Q: The target is the bifunctional protein PyrR from Corynebacterium: MSDNSGESVVLLSSDDVSRTVARIAHQIIEKTALDSKDAVPIILLGIPSGGVPLAEKLASKIAEFTGTTVPTGSIDITLYRDDLRGKPHRALQPTRIPQGGIDGVTVVLVDDVLYSGRTIRAALDALRDIGRPEQVQLAVLVDRGHRQLPIRADYVGKNIPTARNEDVTVLAKEIDGRDAVLLTKKGE

The starting design is an 85-residue minibinder: PSLSERIYRAFARMLAAVTAEVRRMVRAGASADEVHAHRDRRFEEFTERVDGDDARLALLTERNVRRFRAVLRDHRRAVLRLLNQ

Where do they meet?

A: Binder helix 2 lies along a target loop from A91 to R96, helped by F11 from helix 1. Helix 4 follows that loop onward to G101 and also reaches the target's helical residues L79, Y80 and D129. All structures and binding changes here are computed predictions, not measurements.

Q: Call the best design so far the template. How would R69E, in helix 4, change its interaction with the target?

A: It is predicted to weaken it. The template's R69 hydrogen-bonds to the backbone of target L79 and rests against L79 and Y80. Glutamate reverses the charge and cannot donate that bond, a plausible cause, although the mutant has no reliable pose to inspect.

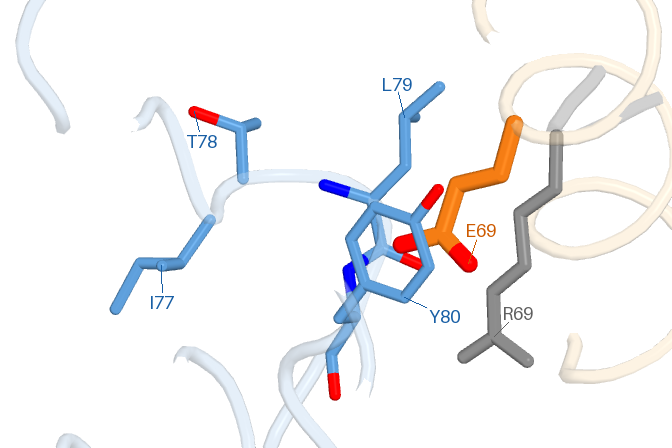
R69E, overlaid on the template's pose near target I77, T78, L79 and Y80, with the old side chain gray, the new one orange and target residues blue. Throughout, dashed lines are the polar contacts of just the one model drawn; a bond that most other predictions lack is treated as absent in the text.

Q: What does R69A do to the strength of the complex?

A: It weakens it in the prediction. The mutant's placement is uncertain, but alanine adds no negative charge, which suggests that losing arginine's reach and hydrogen bond is costly in itself.

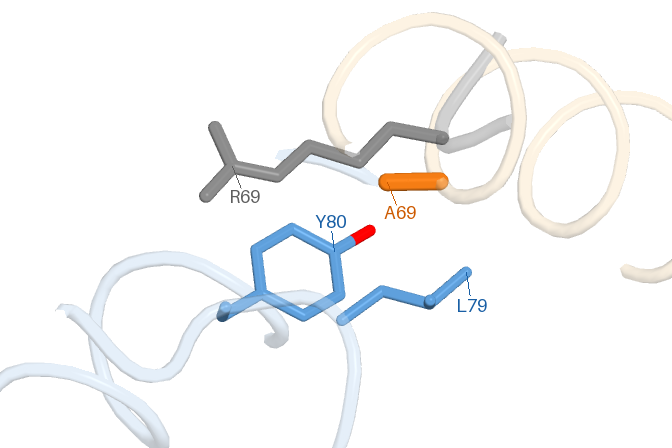
R69A, overlaid on the template's pose beside target L79 and Y80.

Q: Following R39H/L83N, how does the binder compare with the template?

A: It is expected to bind worse. R39 in helix 2 lies against target P94 and hydrogen-bonds to the T95 backbone, while L83 in helix 4 bonds to target Q99 through its own backbone. Histidine may be too short to replace arginine, but no dependable pose emerges, and either substitution could be responsible.

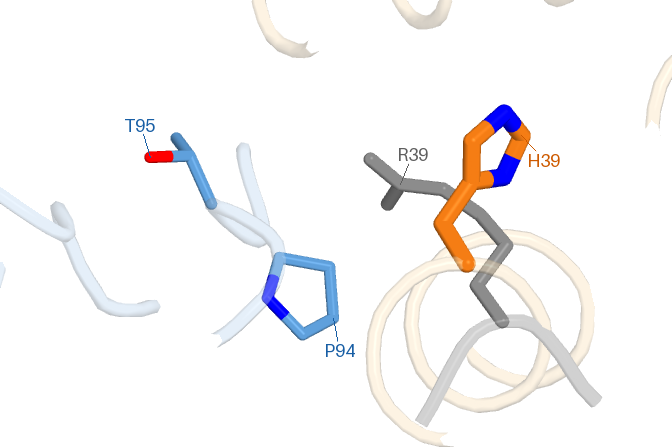
R39H, overlaid on the template's pose beside target P94 and T95.

Q: Describe how the L57P/R76M mutant binds compared with the template.

A: More weakly, as modelled. L57 in helix 3 only grazes target T78, whereas R76 in helix 4 touches and hydrogen-bonds to target T95. Proline could disrupt the helix, and methionine lacks arginine's donor groups. The new contacts are uncertain, so both remain possibilities.

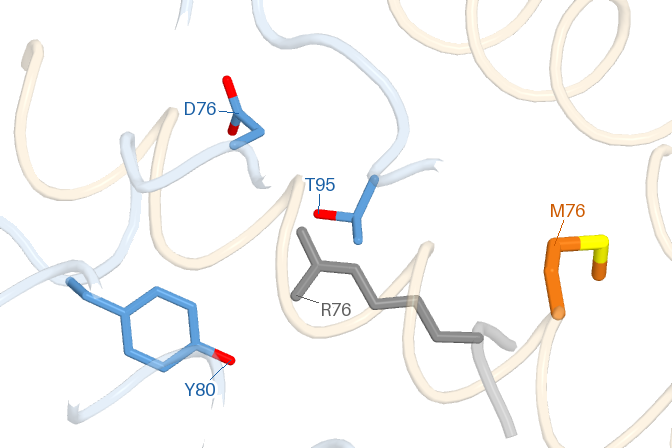
R76M, overlaid on the template's pose near target D76, Y80 and T95.

Q: Would T47N/R69F strengthen the binder's grip?

A: No, the predicted grip weakens. T47 in helix 2 sits against target A91 in the template, but the mutant cannot be placed confidently. Phenylalanine cannot make arginine's bond to target L79, so the earlier mutants make R69F the likelier cause.

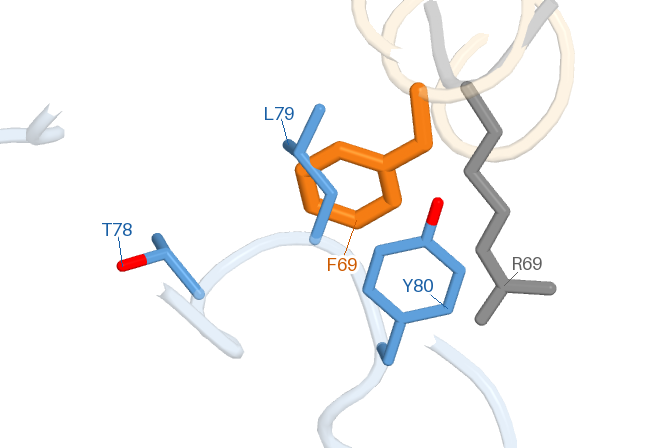
R69F, overlaid on the template's pose near target T78, L79 and Y80.

Q: Does T47N alone sacrifice binding strength?

A: No, predicted strength improves. Asparagine keeps the contact with target A91, adds one with L92 and hydrogen-bonds to the L92 backbone. Its amide seems well suited to a loop with exposed backbone groups. Elsewhere, binder D40 gains a salt bridge with target R96, and binder R77 bonds to the backbone of target D129. This further implicates R69F in the previous mutant. T47N joins the template.

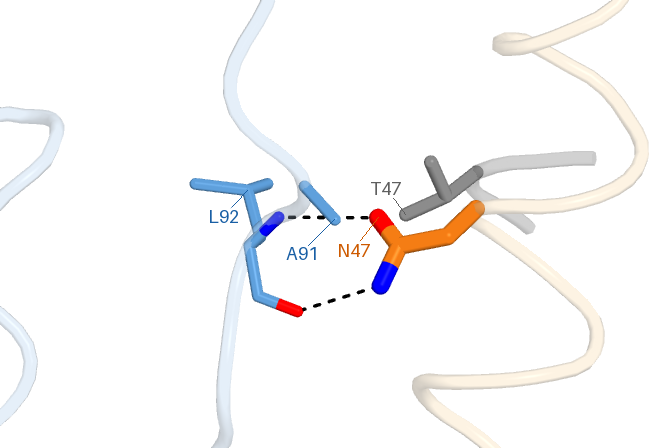
T47N beside target A91 and L92.

Q: How would N84S, at the end of helix 4, change the interaction?

A: Predicted binding stays about the same, so N84 remains. Asparagine touches target G100 and bonds to its backbone, while the shorter serine only brushes Q99 and G100. Binder R76 and R77 also lose bonds to the target backbone. Evidently some modelled hydrogen bonds count for little.

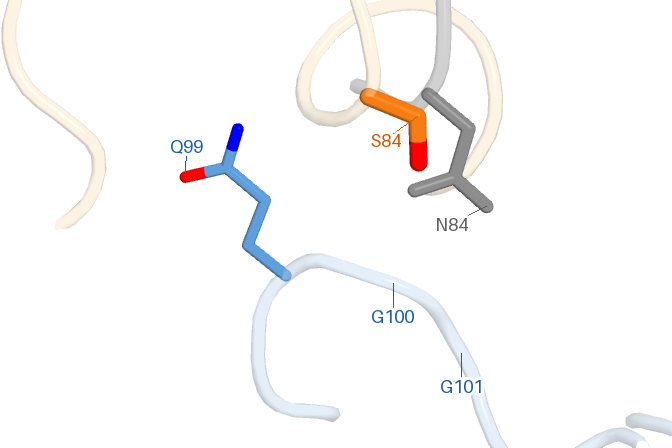
N84S near target Q99, G100 and G101.

Q: What does D53N, in the loop after helix 2, do to the complex's strength?

A: Nothing notable is predicted, and the template stands. Aspartate hardly reaches target H89, and asparagine has no consistent partner, so this charge appears to matter little.

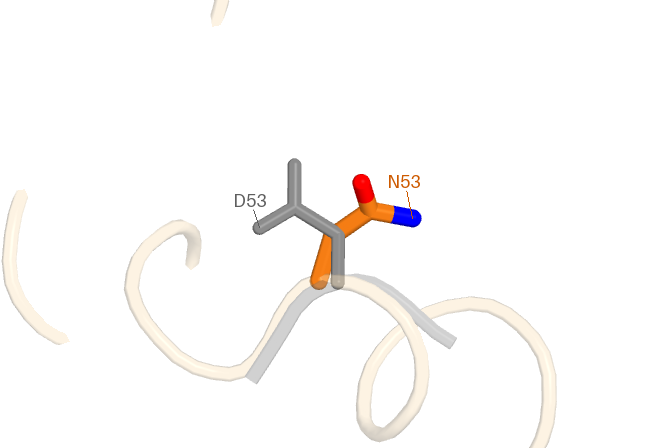
D53N, with no target residue close enough to draw.

Q: Following R69M, how does binding compare with the template's?

A: It is computed to be far worse, with no trustworthy pose. Methionine is long and flexible like arginine, but offers neither its charge nor a donor for the backbone of target L79. A greasy chain beside L79 and Y80 seems insufficient.

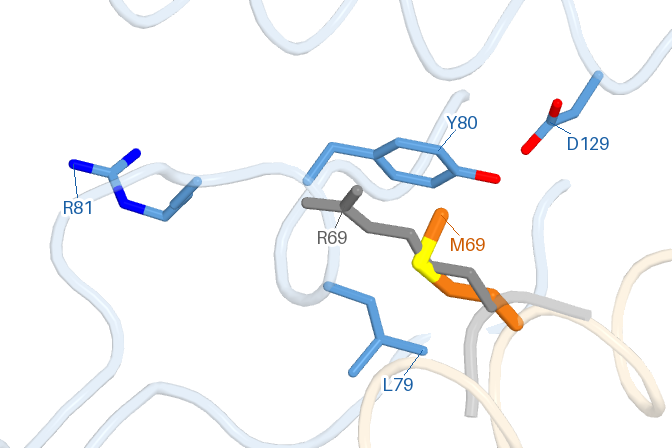
R69M near target L79, Y80, R81 and D129.

Q: Describe how H36W/L83K binds relative to the template.

A: It is predicted to bind more weakly. H36 in helix 2 leans on target R96, and binder L83 makes its backbone bond to target Q99. Tryptophan may be too bulky, or lysine's charge unwelcome, but without a settled pose or separate mutants the cause stays open.

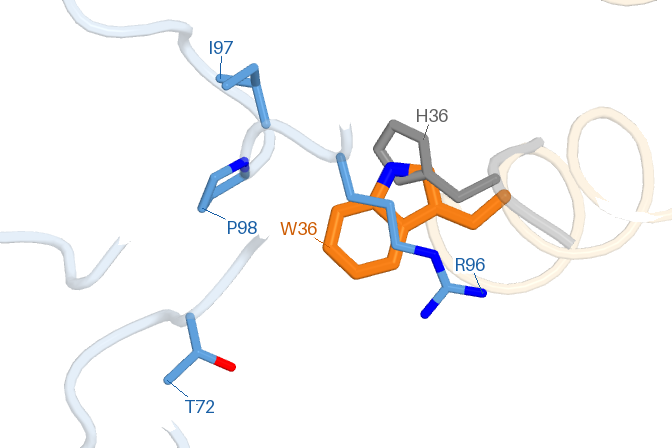
H36W near target T72, R96, I97 and P98.

Q: Would the loop substitutions D53G/D54Q strengthen the grip?

A: Yes, modelled binding strengthens, and both enter the template. The local contacts do not explain it: G53 has no steady partner, and Q54 only skims target P88 and H89, where D54 rests against H89. Binder A58 and L60 gain contacts with target R85, while binder R76 loses hydrogen bonds and R73 leaves target D129. A more flexible, less acidic loop may let helix 3 settle differently, but neither substitution can be credited alone.

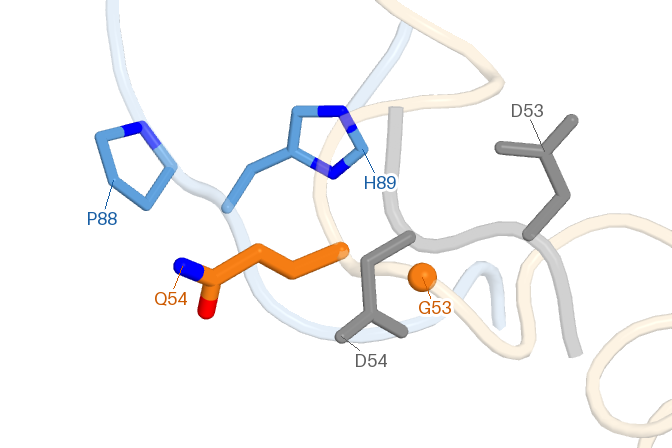
D53G/D54Q near target P88 and H89.

Q: Does R76N, in helix 4, sacrifice binding strength?

A: No, computed strength improves, and R76N is carried forward. Arginine touches target T95 and I130, whereas asparagine keeps only I130. Meanwhile binder F11 and V65 meet target L79, and R73 returns to target D129, though the new contacts with target R85 disappear. The smaller side chain may allow its neighbours to seat better. R76M, being paired with a proline, is no clean test of that idea.

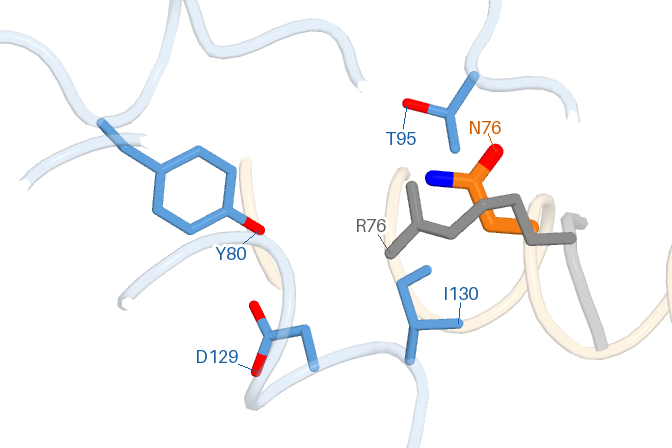
R76N near target Y80, T95, D129 and I130.

Q: How would R39M/R69E change the interaction?

A: It is predicted to weaken it greatly. M39 still touches target P94 and E69 still touches target Y80, but the bonds to the backbones of T95 and L79 are gone. Binder F11 and V65 also part from target L79. The remaining packing apparently cannot compensate, although each substitution's share is unknown.

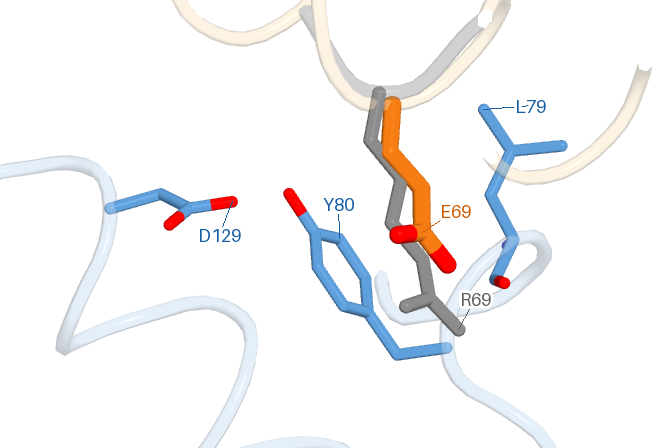
R69E near target L79, Y80 and D129.

Q: What does A17E, in helix 1, do to the strength of the complex?

A: Nothing notable in the prediction, so it is not kept. Neither side chain holds a target contact. Binder L57 and A58 pick up target H89 and R85 respectively, while Q54 releases target H89, R90 and A91, shifts that may offset each other.

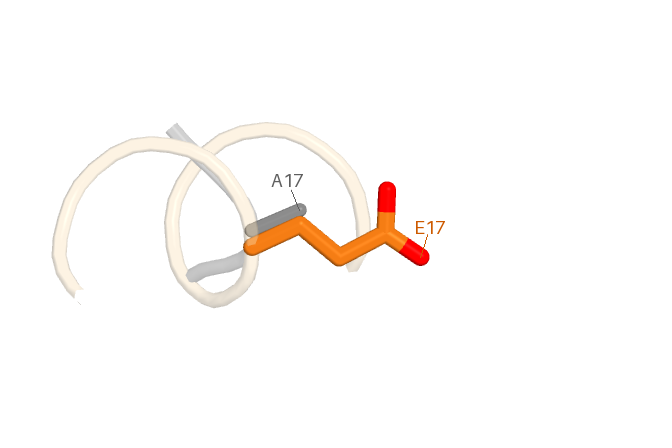
A17E, with no target residue close enough to draw.

Q: Following H36E, how does the binder compare with the template?

A: It is expected to bind comparably, and H36 stays. Glutamate preserves the contact with target R96 and adds a salt bridge to it. The cost of taking charged groups out of water may cancel that attraction.

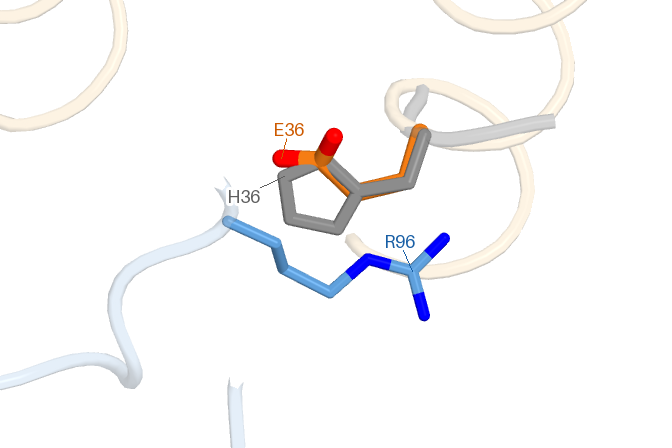
H36E beside target R96.

Q: Describe how R39D/L59K binds compared with the template.

A: More weakly, by prediction. D39 scarcely reaches target P94 and lacks arginine's bond to the T95 backbone. In helix 3, K59 gives up leucine's faint contact with target R85. Packing against target L79 and I130 also thins. Every mutant replacing R39 has fared worse, which points to that arginine, though each carries a second substitution.

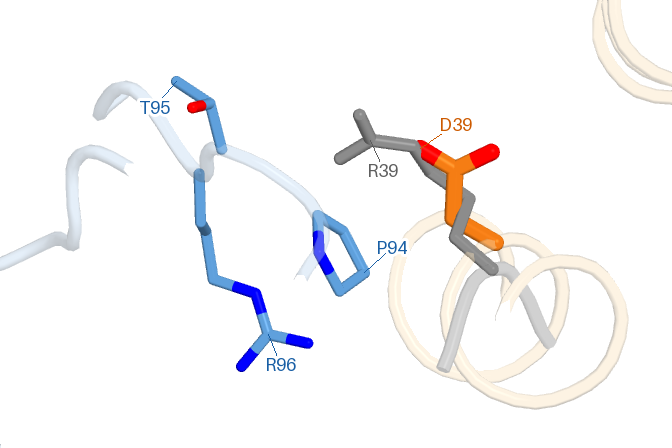
R39D near target P94, T95 and R96.

Q: Would Q54G/F68M, in the loop and helix 4, strengthen the grip?

A: Yes, predicted binding strengthens, and this becomes the template. In the outgoing template, Q54 lies along target H89, R90 and A91 and bonds to the R90 backbone. Glycine surrenders nearly all of that, but neighbouring G53 gains a backbone-to-backbone hydrogen bond with target A91. M68 nestles against target L79, which phenylalanine only grazes, while binder V65 and L72 lose L79 and N76 loses target I130. Glycine's backbone freedom, methionine's pliable shape or both could account for the gain.

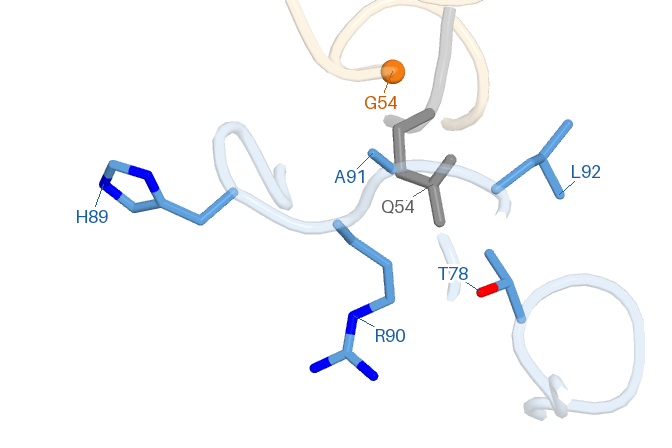
Q54G near target T78, H89, R90, A91 and L92.

Q: Does F43Q/L80A sacrifice binding strength?

A: No, modelled strength is roughly preserved, and the template is unchanged. F43 in helix 2 covers target L92, Q93 and P94, whereas glutamine touches L92 and bonds to the backbones of L92 and Q93. In helix 4, A80 keeps target I97 but loses G101. Binder A32 and H36 gain contacts, while R39 leaves target P94 and G53 loses its bond. New polar contacts may balance the lost packing.

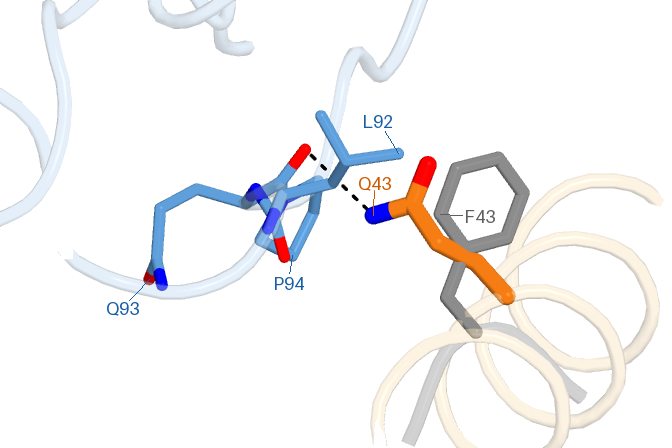
F43Q beside target L92, Q93 and P94.

Q: Which design comes out best overall?

A: The one carrying T47N/D53G/D54G/F68M/R76N relative to the start. It is predicted to bind far better than the starting design, with a confidently modelled interface: PSLSERIYRAFARMLAAVTAEVRRMVRAGASADEVHAHRDRRFEEFNERVDGGGARLALLTERNVRRMRAVLRDHNRAVLRLLNQ

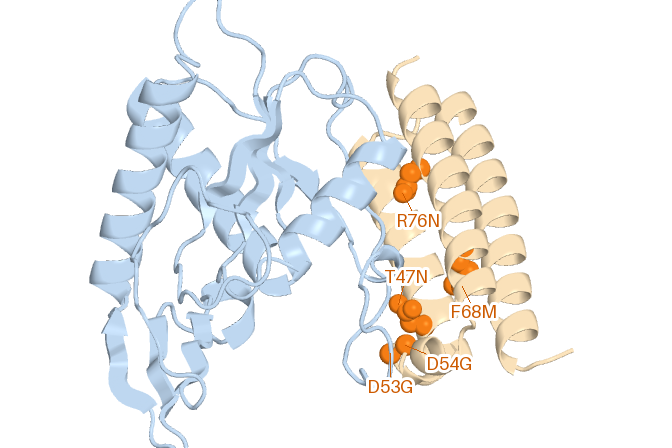
The whole final complex, with the target pale blue, the binder pale orange and side chains that differ from the start as orange spheres.

Q: What does this target want from a binder?

A: The predictions favor hydrogen bonds to its exposed backbone, supported by nonpolar packing. That means arginine at binder position 69 for target L79, asparagine at 47 for target L92 and, less certainly, arginine at 39 for target T95. Around these, binder F11, F43, F46 and L57 gather on target L92, binder F11 and M68 cover target L79, and binder D40 pairs with target R96.

They also favor asparagine over arginine at binder position 76, and glycines at 53 and 54, though those glycines and M68 are supported only in combinations. The binder tolerates glutamate at 17 or 36, serine at 84, and F43Q/L80A, without predicted gain. The predictions argue most clearly against replacing R69, whether with a small, acidic or hydrophobic residue. On the weaker evidence of paired substitutions, they also discourage replacing R39 or L83, putting tryptophan at 36, or placing proline at 57 in helix 3.